Tuning a minibinder against an acyl carrier protein

The starting design is an 85-residue helical minibinder set against an acyl carrier protein from Acidobacteriota. All the structures and binding effects here come from computation, not measurement.

Target: MSNQELTERVRGIIAASQHLAPEKVTADSTFEELGIDSLDGINILFAVESEFNINIPDDAAQSIRSVRDVVDGIAKLLDQGQEGQAALRA

Starting design: SPEMRRMFRELRANLEADIAFTEAAIKAQGPRTPPMMLKVLQKFEDALEELKGVDPDKNVAQLKYLGALQRRRVVVLKAEVKAAQ

Structure prediction before any mutation:
Amino acid sequence: MSNQELTERVRGIIAASQHLAPEKVTADSTFEELGIDSLDGINILFAVESEFNINIPDDAAQSIRSVRDVVDGIAKLLDQGQEGQAALRA
Amino acid sequence: SPEMRRMFRELRANLEADIAFTEAAIKAQGPRTPPMMLKVLQKFEDALEELKGVDPDKNVAQLKYLGALQRRRVVVLKAEVKAAQ
Repeated sequence: MSNQELTERVRGIIAASQHLAPEKVTADSTFEELGIDSLDGINILFAVESEFNINIPDDAAQSIRSVRDVVDGIAKLLDQGQEGQAALRA
Repeated sequence: SPEMRRMFRELRANLEADIAFTEAAIKAQGPRTPPMMLKVLQKFEDALEELKGVDPDKNVAQLKYLGALQRRRVVVLKAEVKAAQ
């Protein structure tokens, strides 16, 4: 999945979750700029985890403040998840 | 499973303690209570109510999800309490 495709899916999740017009949620939007509080952020992260079938570690979840942070976190976990699954099977 | 039943009891106790702590913090702040602290309290109360319907032997995924929610919400609570000092 390309970074652009990942970004578009994340933007969609955030817009739907927060009832925002899709145009207002850009790749560089911060949660603060969008009016997304910390509890809303938790809901977004669970929606992201469900969509991509990943598990965001709690310490990484605390650091996410923007659309870009979400995208970067997902990309990293998808890469690590494939490596981790191979190791478990070995 | 004994582990899942222990996780259930611990989560229930943690949510009860979270509610009591948050209520005390709200009382201490009175009219100046930040709206977020009221929201956090409601989320803990909702989670405790949802937990009543969880069978720790059958609803393992839901139990783990509620546990993850509780851990992440405690971080929000601690930040709100610190900001209010």

Binder helix 2 meets target D37 and L39 through M36, K39 and V40. On helix 3, Y65, A68 and L69 gather around target F46, while R71 and R72 reach acidic residues, and V75 and V76 rest on target Q62, S38 and L39. Every swap is in the binder and is made on the baseline, the best design so far.

Trial 1 is M7F+E23K+K64A, at positions in helices 1 and 3 that make no lasting contact with the target. The binder with these swaps is predicted to outbind the starting design and becomes the baseline. The new side chains also stay clear of the target, so contacts do not explain the gain.

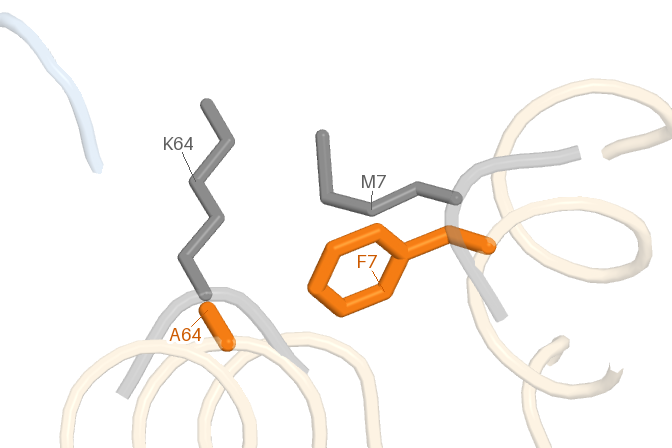
K64A and M7F, with old side chains gray and new ones orange; target residues, blue in these close-ups, are too distant to appear. Throughout, dashed lines are the polar contacts of just the one model drawn; the text follows the consensus of the predictions, so the two can differ.

Trial 2, P35E, replaces a helix 2 proline that does not engage the target. After the swap, predicted affinity is much lower, and no reliable complex emerges. No direct contact accounts for this, though an added negative charge near an acidic surface may be unwelcome.

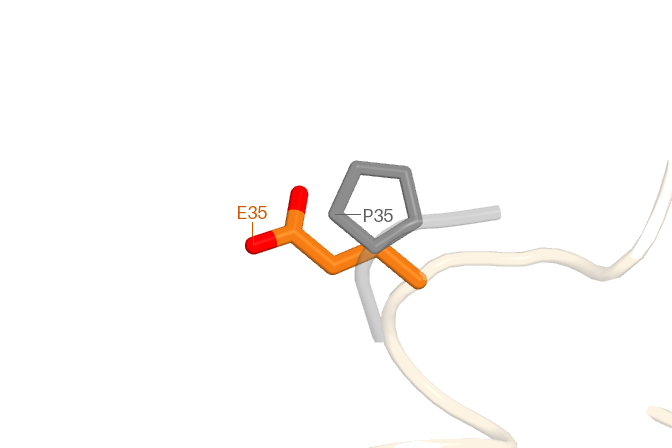
P35E, with no target residue near enough to draw.

Trial 3 is P34S+M36L. P34 sits in a loop, free of the target, while M36 lies against target D37 and L39. The pair is predicted to enhance affinity and joins the baseline. L36 keeps both neighbours and S34 gains none, leaving the cause unclear.

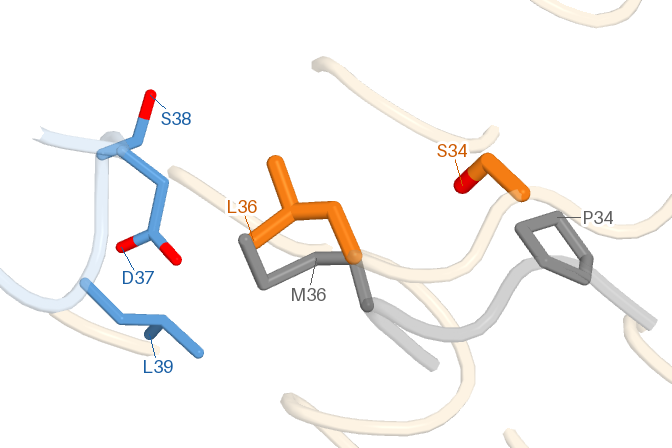
M36L and P34S, with target D37, S38 and L39.

Trial 4 is L36Y+K39N. L36 touches target D37 and L39, and binder K39 now forms salt bridges with target D37 and D40 while leaning on L39. This binder is predicted to fall far short of the baseline, with no dependable placement. Asparagine cannot supply lysine's charge and tyrosine may crowd the site, so either could be responsible.

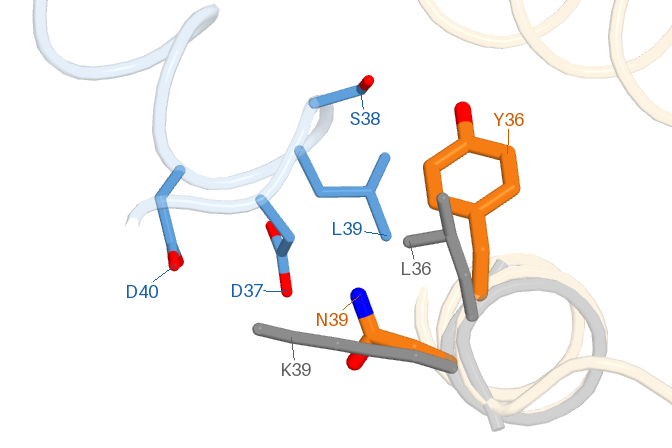
K39N and L36Y overlaid on the earlier pose, with target D37, S38, L39 and D40.

Trial 5 is K39Q+R71Q+R73F. Binder K39 pairs with target D37 and D40, R71 pairs with target D58, and R73 rests on target I42. After these swaps, computed affinity drops sharply and the binding position is uncertain. Removing the positive partners of these aspartates is a likely cause, though no swap is tested alone here.

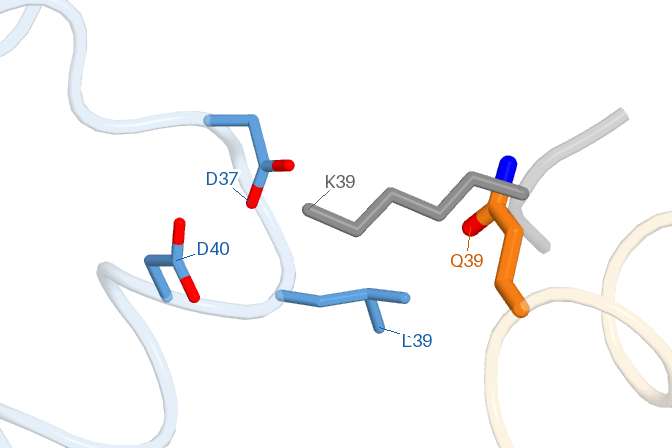
K39Q, with target D37, L39 and D40.

Trial 6, R71E, changes only the helix 3 arginine that bridges to target D58. It is predicted to be strongly affinity-reducing, and the complex cannot be placed with confidence. A glutamate would presumably repel the aspartate that arginine attracts.

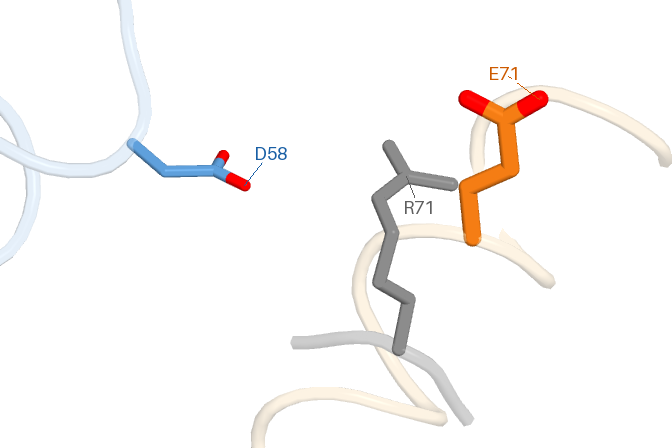
R71E, with target D58.

Trial 7, R73L, replaces the arginine lying on target I42. The binder with R73L is predicted to outbind the baseline, and the swap is carried forward. L73 only grazes target L39 and I42, and the salt bridges from binder K39 to target D40 and binder R72 to target D58 disappear. Contacts alone do not explain the gain; perhaps leucine suits this hydrophobic edge better than a charge does.

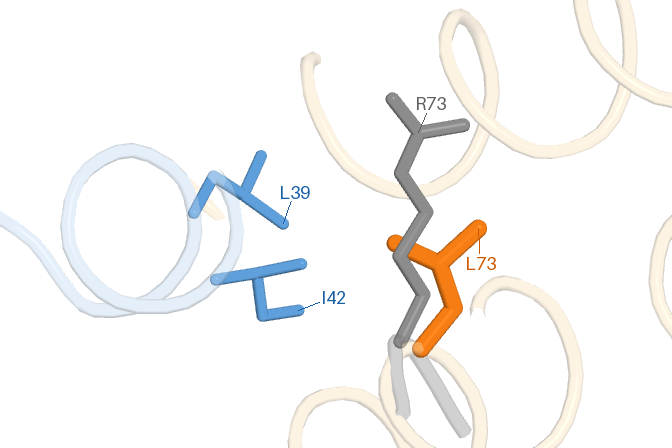
R73L, with target L39 and I42.

Trial 8, Y65E, replaces a helix 3 tyrosine packed against target F46. After the swap, modelled affinity is lower. E65 hardly reaches F46, and binder R72 loses its contact with that ring too. A small, charged side chain probably covers phenylalanine less well than an aromatic one.

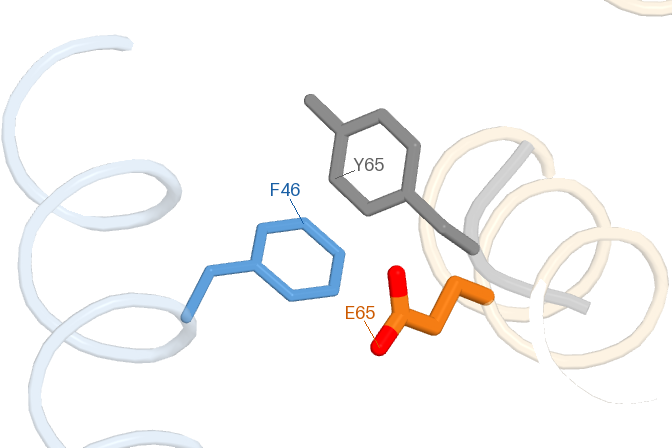
Y65E, with target F46.

Trial 9 is K58T+V75H+K78P. Binder K58, in a loop, and K78, in helix 3, have no regular target partner, while V75 touches target Q62. The set is predicted to reduce affinity greatly. Yet H75 keeps that contact and adds a hydrogen bond to Q62, and binder R72 regains target D58. Proline may disrupt helix 3 and outweigh these additions, but the swaps cannot be separated.

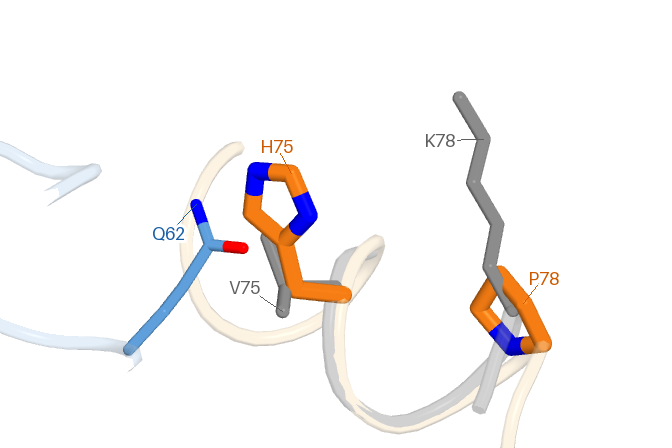
V75H and K78P, with target Q62.

Trial 10 is A13S+L38F+A68K. Of the old binder residues, only A68 meets the target, at F46. This binder is predicted to roughly match the baseline and is not adopted. K68 retains F46, forms a salt bridge with target E49 and hydrogen-bonds to target N55, while S13 and F38 remain out of contact. Binder R72 gains target L45, and binder L36 loses target D37. The new polar bonds may merely repay the cost of shedding water.

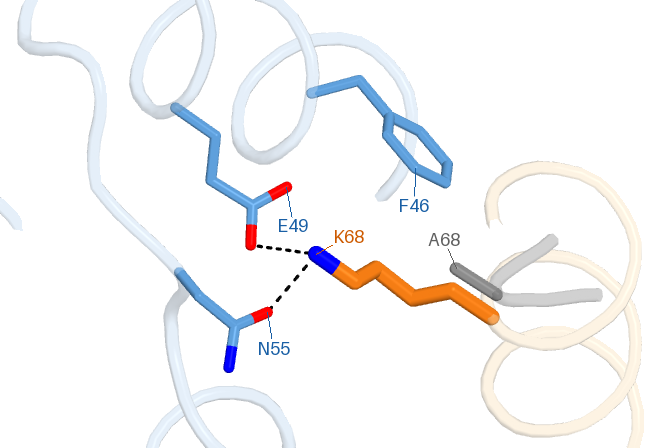
A68K, with target F46, E49 and N55.

Trial 11 is L69I+R71K+R72I. L69 touches target F46, and R71 pairs with target D58. R72 lies across target I42 and F46, forms a salt bridge with E49 and hydrogen-bonds to the I56 backbone. After these swaps, expected affinity is far lower, with no trustworthy arrangement. Isoleucine cannot reproduce the polar bonds of R72, a plausible cause, although the other swaps may contribute.

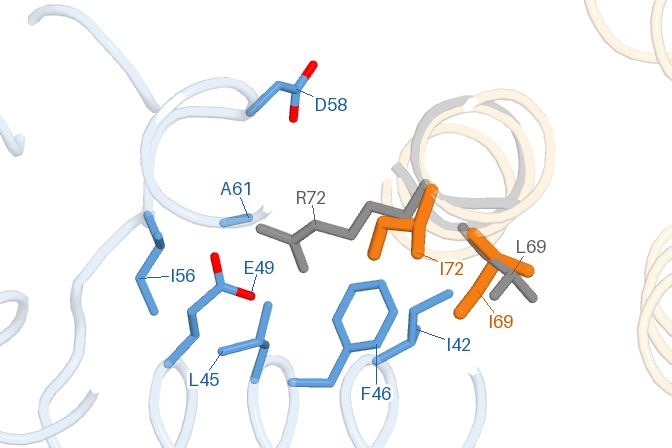
R72I and L69I overlaid on the earlier pose, with target I42, L45, F46, E49, I56, D58 and A61.

Trial 12, R71A, trims the partner of target D58 to a methyl group. The variant is predicted to be strongly affinity-reducing and finds no convincing pose. Alanine introduces no repulsion, which suggests that the salt bridge itself matters, here and in trial 6.

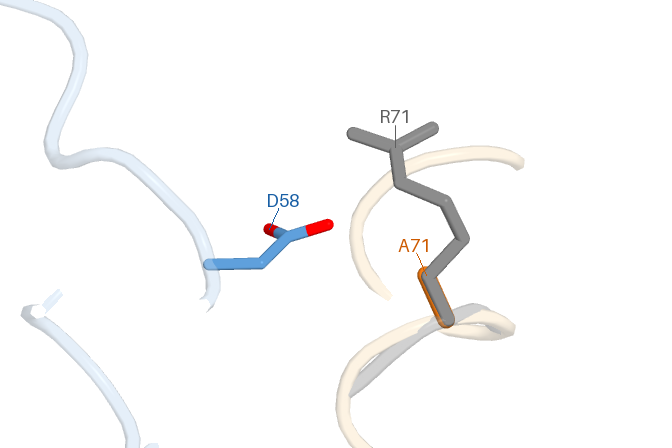
R71A overlaid on the earlier pose, with target D58.

Trial 13 is Y65L+A68T+L73H. Y65 and A68 both contact target F46, and L73 brushes target L39 and I42. This binder is predicted to underperform the baseline by a wide margin, and its position is unresolved. Losing an aromatic ring while adding polar groups may spoil the fit to this hydrophobic patch.

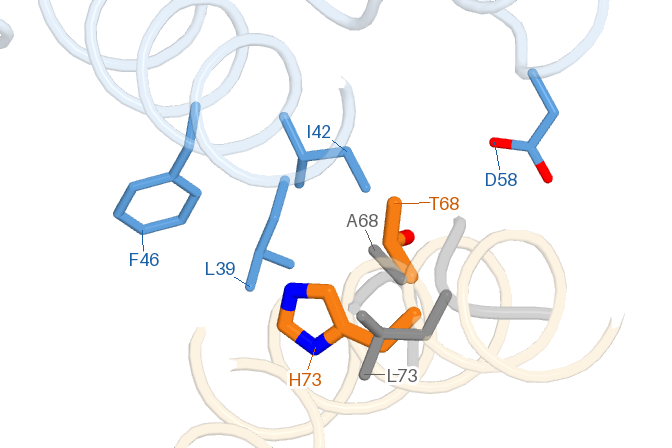
L73H and A68T, with target L39, I42, F46 and D58.

Trial 14 is K39S+V40P+R72D. Binder K39 pairs with target D37 and, like V40, touches target L39; R72 spans target I42, F46, E49 and I56. After these swaps, computed affinity is much lower and no clear complex forms. Each is a plausible culprit: serine gives up a salt bridge, proline can distort helix 2, and aspartate would face the like-charged target E49.

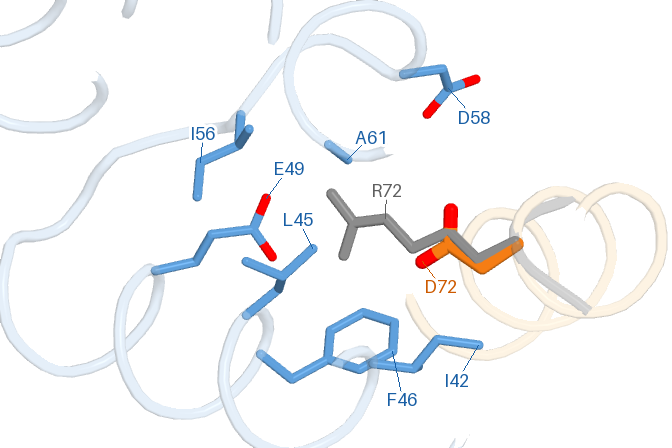
R72D overlaid on the earlier pose, with target I42, L45, F46, E49, I56, D58 and A61.

Trial 15, V40E+V75N, replaces the valines resting on target L39 and Q62, respectively. The pair is predicted to cut affinity heavily, leaving no reliable pose. Glutamate may be ill suited beside a leucine flanked by aspartates, and asparagine tends to weaken helices.

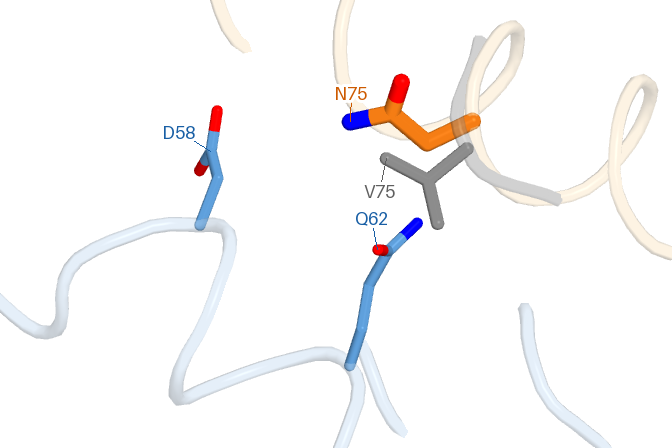
V75N, with target D58 and Q62.

Trial 16 is L36M+N59Q+Q70R. L36 contacts target D37 and L39, whereas N59 in a loop and Q70 in helix 3 hold no target partner. This binder is predicted to outbind the baseline and replaces it. The restored M36 keeps the same neighbours, Q59 stays unengaged, and R70 hydrogen-bonds to the backbone of target A90. Binder M4 now meets target L88, and F7, introduced in trial 1, meets L88 and R89, although binder V40 leaves target L39. Engaging the target's tail may explain the gain, but no single swap can claim it.

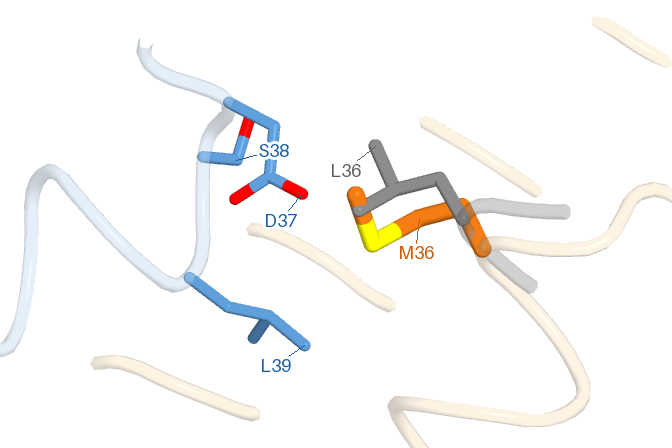
L36M, with target D37, S38 and L39.

The best design overall is that of trial 16, carrying M7F+E23K+P34S+N59Q+K64A+Q70R+R73L. It has a confidently modelled interface and is predicted to bind far better than the start.

Final design: SPEMRRFFRELRANLEADIAFTKAAIKAQGPRTSPMMLKVLQKFEDALEELKGVDPDKQVAQLAYLGALRRRLVVVLKAEVKAAQ

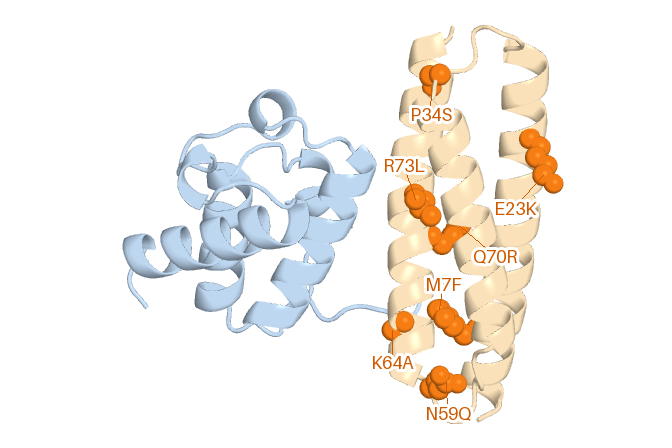
The final complex, with the target pale blue, the binder pale orange and side chains that differ from the start as orange spheres.

For this target, the predictions favor a hydrophobic centre bordered by positive charge. The clearest case is binder R71 facing target D58. They also favor keeping R72 against target I42, F46 and E49, and K39 against target D37, though those two were changed only in combinations. Target F46 appears best covered by aromatic Y65 together with A68 and L69, with lysine seemingly tolerated at 68.

Around the edges, the favored binder residues are methionine or leucine at 36, leucine at 73 and the original valines at 40, 75 and 76, the last untested. Binder M4, F7 and R70 extend the interface to the target's tail, though a chain end may be mobile. The predictions argue against glutamate at binder positions 35, 65 and 71 and, less directly, against new prolines within helices or polar replacements for the interface valines. Extra hydrogen bonds and salt bridges do not by themselves ensure better predicted binding.